# Side-chain changes in a minibinder against a DUF2591 domain-containing protein

The target was a DUF2591 domain-containing protein from Actinomycetes, possibly a single domain of it, with the sequence: MQILNGDLLRWMMASMDGLLDEPVTLQMSARVWAGIDAGVDNVVSLAAQDGDEQVMCIGQTIRQAGWDQVPWVNGDWPPMNQIISIRLTRAQWRFAADEAQKGIAVYQELHDDQSAQLCRDALAVIEAAAV

The starting design was a 93-residue minibinder: SSDNTTAETPGKDGYFHLQLETDEAIYTASLPLEKNKKKIRKTKKDLESALDKDNLVVFETKDGVLTIYEVDKDGNLTEIISMPSLPPIPKPN

Computed backbone of the complex, before any changes:
Amino acid sequence: MQILNGDLLRWMMASMDGLLDEPVTLQMSARVWAGIDAGVDNVVSLAAQDGDEQVMCIGQTIRQAGWDQVPWVNGDWPPMNQIISIRLTRAQWRFAADEAQKGIAVYQELHDDQSAQLCRDALAVIEAAAV
Amino acid sequence: SSDNTTAETPGKDGYFHLQLETDEAIYTASLPLEKNKKKIRKTKKDLESALDKDNLVVFETKDGVLTIYEVDKDGNLTEIISMPSLPPIPKPN
């Protein structure tokens, strides 16, 4: 057996970070993406209250990616049933999936079945891509 | 086929590759990405956890497999990941 010294560990984790930075494009309805964006917005707002700059940064990059990629129609959302393509990194999709998972439990407790189902739909799209 | 990677497929050959260079040899290992994404993600988390605890991380190659372990304060080995590997390439003296 050999010790993985700090340099080897750094190289290993950098190789794994390269995988996590890989972009992945997913297709979903505009409604599902709007739900993801709204959930991320809420998490960023809570992180700002708590001073959690890492969560704020990740969430803000996801929201900005949506602003850049949603095919806006005259400054408005496309039809909610329109299929759109969103490209995020694997790390960003995992963040969105984790928040969608948490949202299911929250909206079930609030008896908001429509919002809970939207979280389930978002999670299903992301997990089907094995992100 | 496309000039750009616009699909879910990685931009390379669909594998995660690891190369470890020591004073004695170069070690290589790889995994198919599609079936192992969760394992690779967990591995990074486990390596970070081992570093946070100041525990040693060790590896060995045996029978075409590279295995990485965390060593706890009592000297117990916990497997972090196993990956198919090529024979180590010895470095010249």

The target site comprised the N-terminal segment from Met1 to Asn5, the helix from Gly6 to Asp21, helical surfaces around Ile58 and from Arg90 to Asp98, and the C-terminus. All structures and binding outcomes described here came from computation rather than measurement. Each candidate was made from, and compared with, the best design so far, termed the incumbent.

(1) The Leu20→Ile, Thr43→Ile variant was predicted to bind about as well as the starting design, which remained the incumbent. The changes reshaped a hydrophobic side chain in the binder's second strand and removed a hydroxyl from its helix. Neither design could be placed reliably on the target.

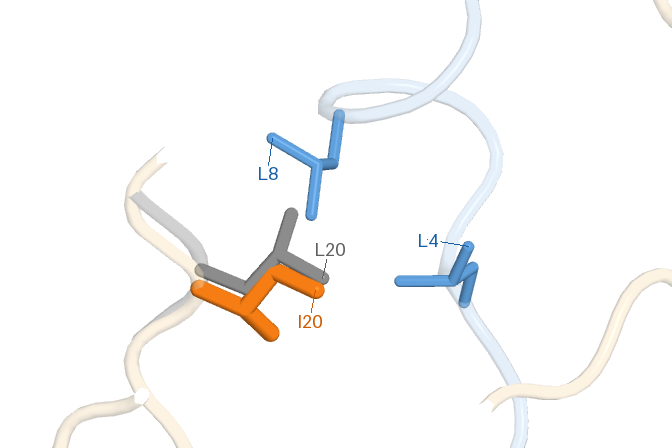
Leu20→Ile in superimposed designs, with the old side chain gray, the new one orange and target Leu4 and Leu8 blue. Here and below, any dashes link polar atoms that lie close in one sampled model; the text goes by what most predictions agree on, which may be fewer bonds.

(2) The next candidate combined Ala7→Leu, Tyr27→Leu, Glu48→Val and Glu60→Ile, which worsened predicted binding and were discarded. Aliphatic side chains in three strands and the helix did not produce a credible binding orientation, leaving no contacts to explain the decline.

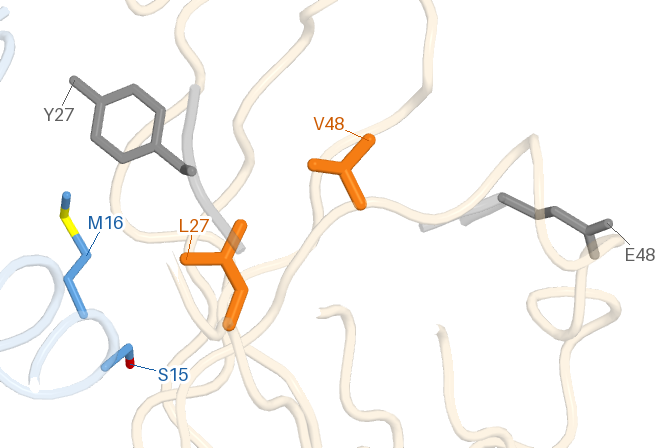
Tyr27→Leu and Glu48→Val, overlaid near target Ser15 and Met16.

(3) With Glu48→Gln introduced, the computed affinity held roughly steady, and the starting design was retained. Replacing the carboxylate with an amide removed a negative charge from the binder's helix, but the complex remained ill defined.

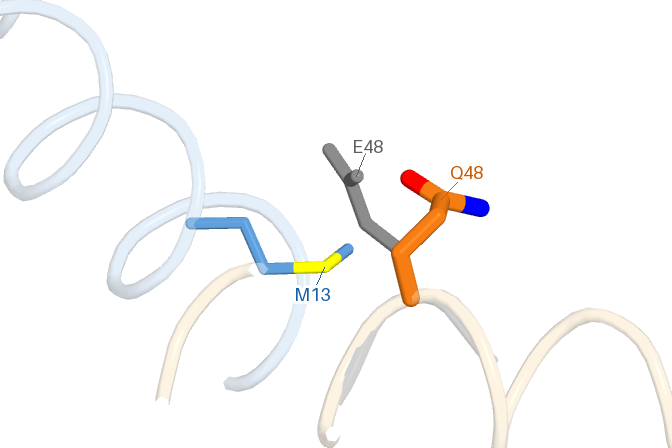
Glu48→Gln, overlaid near target Met13.

(4) Predicted binding after Tyr69→Leu was about the same, and the change was not kept. A smaller aliphatic group replaced the phenol in the binder's fifth strand, again without yielding a dependable model of the interface.

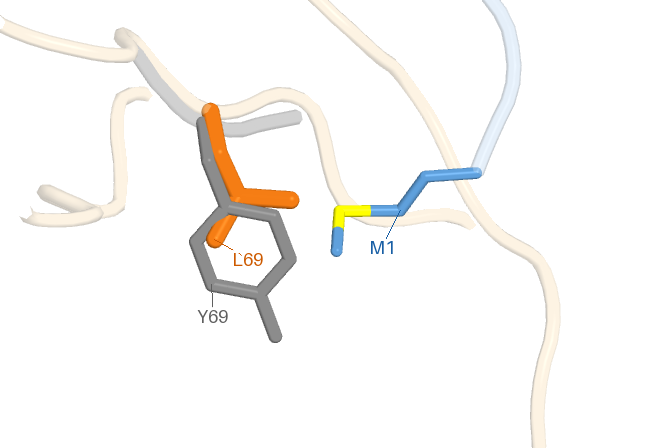
Tyr69→Leu, overlaid near target Met1.

(5) There was reason to expect that Thr5→Ile with Lys44→Val made binding stronger, and this candidate became the incumbent. A defined interface emerged, in which Ile5, in a binder loop, lay against target Leu8, and Val44, in the binder's helix, met target Met13, Met16 and Asp17. Nonpolar side chains plausibly suited this leucine- and methionine-rich surface better than a hydroxyl and a charge, although neither change was tested alone.

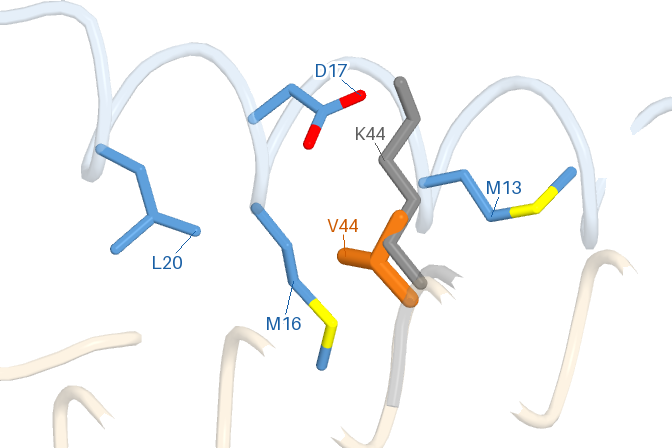
Lys44→Val with target Met13, Met16, Asp17 and Leu20.

(6) The Lys37→Trp variant was predicted to bind far better and was carried forward. In the binder's helix, lysine had only grazed target Leu20 and Glu22, whereas tryptophan packed against target Ile58, Arg94 and Phe95 and formed a hydrogen bond to Asp98. The binder also shifted, bringing its Leu33 against target Arg90 and its Arg41 into a salt bridge with target Asp21. The broad indole ring probably anchored it among hydrophobic groups that a flexible, charged side chain engaged poorly.

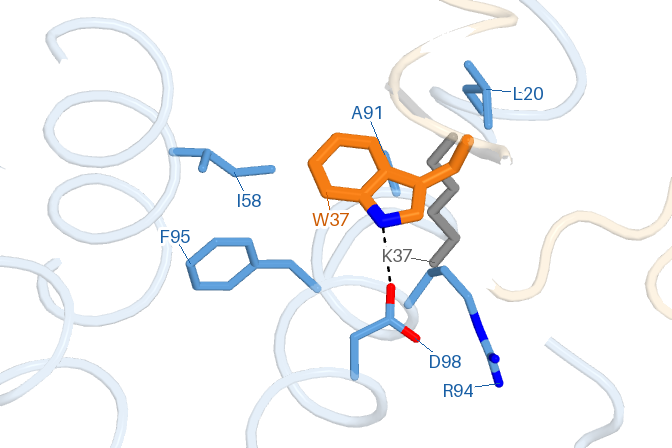
Lys37→Trp, overlaid near target Ile58, Arg94, Phe95 and Asp98.

(7) Next came Pro10→Val, Tyr15→Arg, Lys35→Leu and Leu51→Val, which greatly worsened modelled binding and were rejected. In the incumbent, Pro10 had rested on target Leu19, and the helical Leu51 on target Leu9, Arg10 and Met13. Binder Tyr15 and Lys35 had merely brushed target Leu19 and Asp98, respectively. The candidate could no longer be positioned with confidence. Valine at position 51, shorter and less suited to a helix than leucine, may have contributed, but the changes could not be separated.

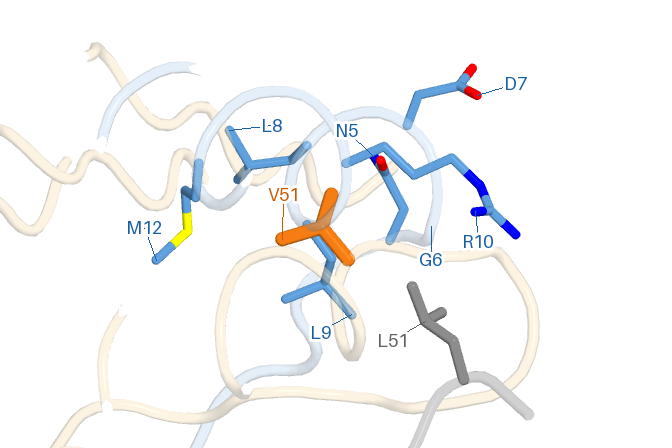
Leu51→Val, overlaid near target Leu8, Leu9 and Arg10.

(8) With Thr9→Ile, Pro10→Lys, Gly11→Ala and Lys35→Asn introduced, the predicted affinity rose, and all four entered the incumbent. In the binder's first strand, Thr9 had lacked a stable partner, whereas Ile9 covered target Trp11, Met12, Ser15 and Met16. Ala11 packed against target Leu19 and Arg90, where glycine had scarcely reached Leu19, while Lys10 largely gave up proline's contact with that leucine. In a binder loop, Asn35 turned a marginal contact with target Asp98 into a backbone hydrogen bond. Elsewhere, binder Ile5, Ala7 and Glu48 gained packing, while Thr22 and Leu33 lost some. Fuller nonpolar coverage of the target helix was a plausible reason for the gain.

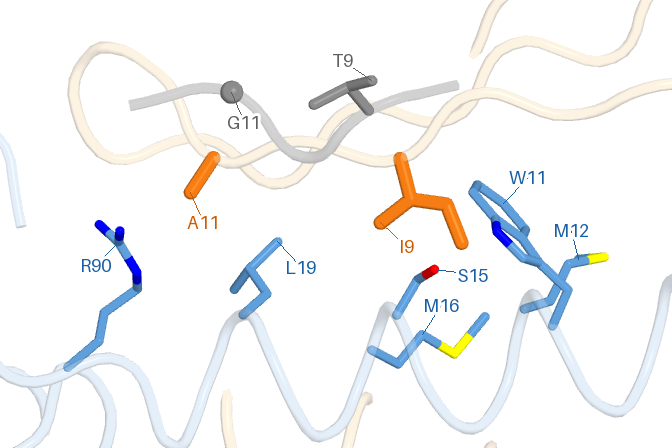
Thr9→Ile and Gly11→Ala with target Trp11, Met12, Ser15, Met16, Leu19 and Arg90.

(9) Computed binding after Leu33→Ala, Glu34→Asn, Val44→Ile and Phe59→Leu was weaker, so the incumbent stood. In the binder's loop, Ala33 lost most of leucine's packing on target Arg94, and position 34 stayed peripheral. Ile44 kept valine's partners. In the fourth strand, Leu59 preserved the backbone hydrogen bond to target Gln2 and the contact with Leu4, but no longer packed against Gln2. Binder Ile5 and Ile9 also lost packing, and these losses perhaps outweighed new backbone hydrogen bonds from the first strand.

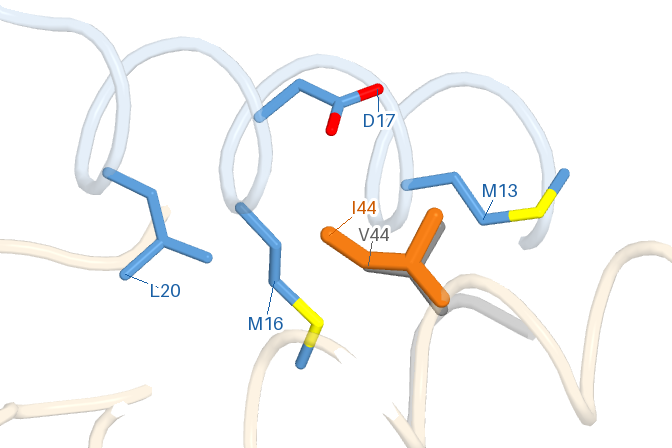
Val44→Ile with target Met13, Met16, Asp17 and Leu20.

(10) There was reason to expect that Trp37→Lys with Val44→Lys made binding much weaker, and neither reversion was kept. Binder Lys37 left the tryptophan's site at target Ile58, Ala91, Arg94 and Phe95 for Leu20 and Arg90, bringing like charges together. Binder Lys44 formed a salt bridge with target Asp17 but lost Met16, and backbone hydrogen bonds to target Asp98 and Ala130 disappeared elsewhere. The new ion pair apparently could not offset these losses.

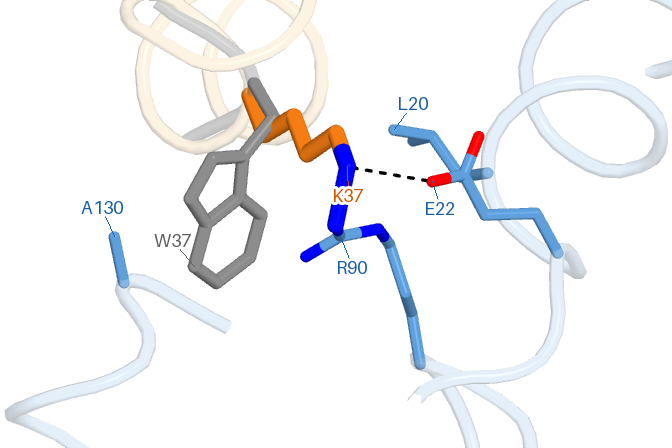
Trp37→Lys, overlaid near target Leu20, Glu22, Arg90 and Ala130.

(11) The Ile9→Val, Asn35→Lys, Val44→Ile, Phe59→Ala variant was predicted to bind worse and was set aside. Binder Val9 still reached target Ser15 and Met16, but not Trp11 or Met12. Lys35 lost the hydrogen bond to target Asp98, and Ile44 again matched valine's contacts. Ala59 retained its backbone bond to target Gln2 but lost its packing there, and binder Tyr27 lost its hydrogen bond to the same residue. Despite some new contacts elsewhere, the smaller side chains at positions 9 and 59 offered a likely explanation.

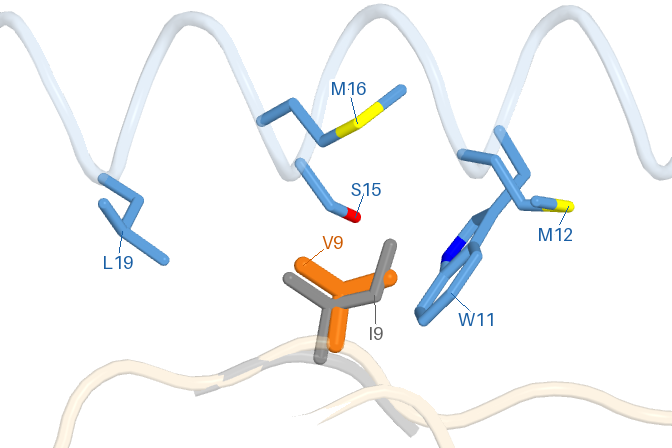
Ile9→Val with target Trp11, Met12, Ser15, Met16 and Leu19.

(12) Another candidate paired Ala11→Leu with Arg41→Gly, which worsened predicted binding and left the incumbent in place. Binder Leu11 met the same target residues as alanine, Leu19 and Arg90. Gly41 forfeited the salt bridges to target Asp17 and Asp21 and most of the contact with Leu20. Binder Lys38 gained a salt bridge to target Asp52, but Gly14 lost its backbone bond to target Ala130. The cost may have come from lost charge pairing, glycine's flexibility within a helix, or added bulk at position 11.

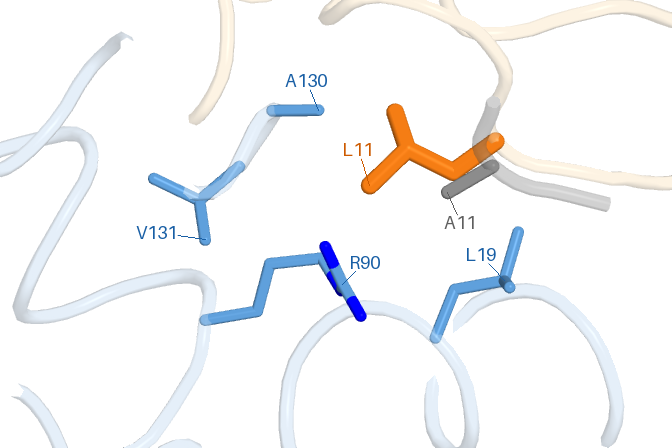
Ala11→Leu with target Leu19, Arg90, Ala130 and Val131.

(13) With Ser2→Asp, Trp37→Lys, Val44→Ile and Leu77→Lys introduced, the modelled affinity fell sharply, and the candidate was dropped. Near the binder's N-terminus, Asp2 lost serine's contact with target Ile3 and its backbone hydrogen bond to Asn5. Binder Lys37 packed only against target Leu20, while Ile44 and Lys77 kept their predecessors' partners. The recurrence of a large decline on removing tryptophan pointed to position 37, though the other changes may have added to it.

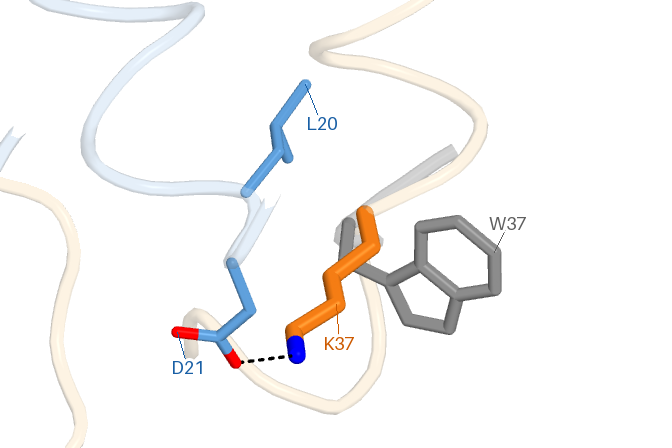
Trp37→Lys, overlaid near target Leu20 and Asp21.

(14) Predicted binding after Thr43→Val was essentially the same, so threonine stayed. Both similarly shaped side chains packed from the binder's helix onto target Met16, suggesting that the hydroxyl mattered little. An added contact between binder Leu47 and target Leu9 brought no evident benefit.

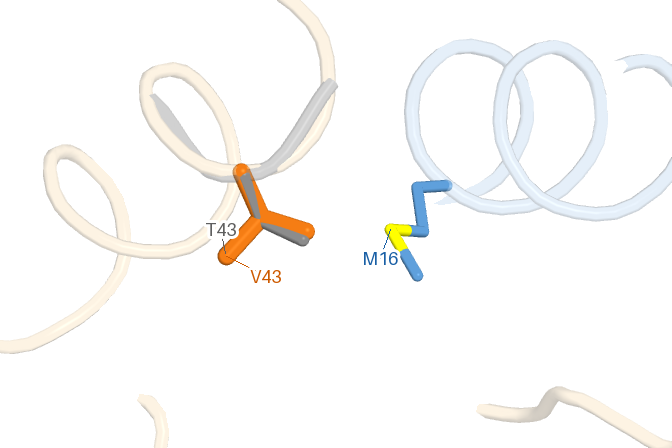
Thr43→Val with target Met16.

(15) There was reason to expect that Asn35→Lys made binding neither appreciably stronger nor weaker, and asparagine was retained. The binder's loop lost its backbone hydrogen bond to target Asp98, with lysine only skimming Asp98 and Gln101. That bond therefore seemed dispensable, making the other changes in candidates 8 and 11 likelier causes of those outcomes.

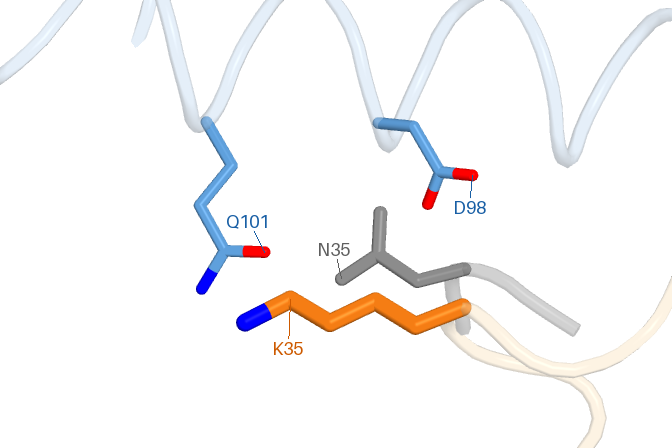
Asn35→Lys with target Asp98 and Gln101.

(16) The Trp37→Ala variant was predicted to bind far worse and was not adopted. Alanine's methyl group made only glancing contact with target Leu20, abandoning Ile58, Ala91, Arg94 and Phe95, while binder Glu34 approached the similarly charged target Asp98. Because alanine is neutral, the poor results with lysine here probably reflected the missing ring more than charge repulsion alone.

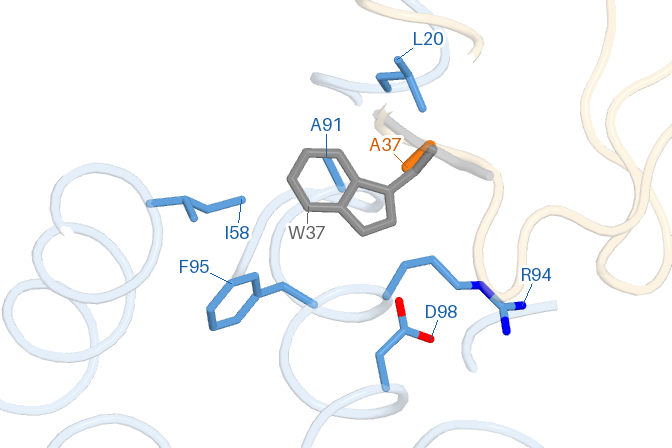
Trp37→Ala with target Leu20, Ile58, Ala91, Arg94, Phe95 and Asp98.

The best design overall was candidate 8, which carried Thr5→Ile, Thr9→Ile, Pro10→Lys, Gly11→Ala, Lys35→Asn, Lys37→Trp and Lys44→Val. It had a confidently modelled interface and was predicted to bind far better than the starting design. Its sequence was: SSDNITAEIKAKDGYFHLQLETDEAIYTASLPLENNWKKIRKTVKDLESALDKDNLVVFETKDGVLTIYEVDKDGNLTEIISMPSLPPIPKPN

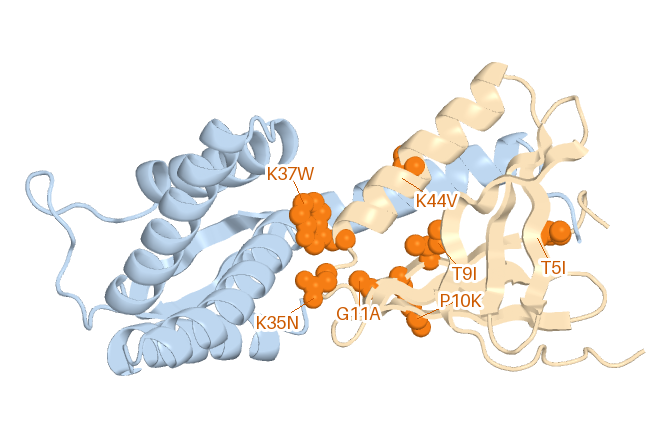
The final complex, with the target pale blue, the binder pale orange and side chains differing from the start as orange spheres.

The predictions most clearly favored tryptophan at binder position 37, set against target Ile58, Ala91, Arg94 and Phe95. They also favored nonpolar coverage of the target helix from Leu8 to Leu20, supplied by binder Ile5, Ile9, Ala11, Val44 and Leu51, although this evidence came from combined changes. At that helix's acidic end, binder Arg41 complemented target Asp17 and Asp21. The target's N-terminal segment was held by backbone pairing of binder Val57 and Phe59 with target Leu4 and Gln2, with the phenyl ring adding packing that leucine and alanine did not reproduce.

The change to avoid above all was replacement of Trp37 with a small or charged residue such as alanine or lysine. Less certainly, the predictions disfavored shortening binder positions 9, 33, 41, 51 and 59, or returning lysine to position 44. They tolerated either asparagine or lysine at position 35, and either threonine or valine at position 43.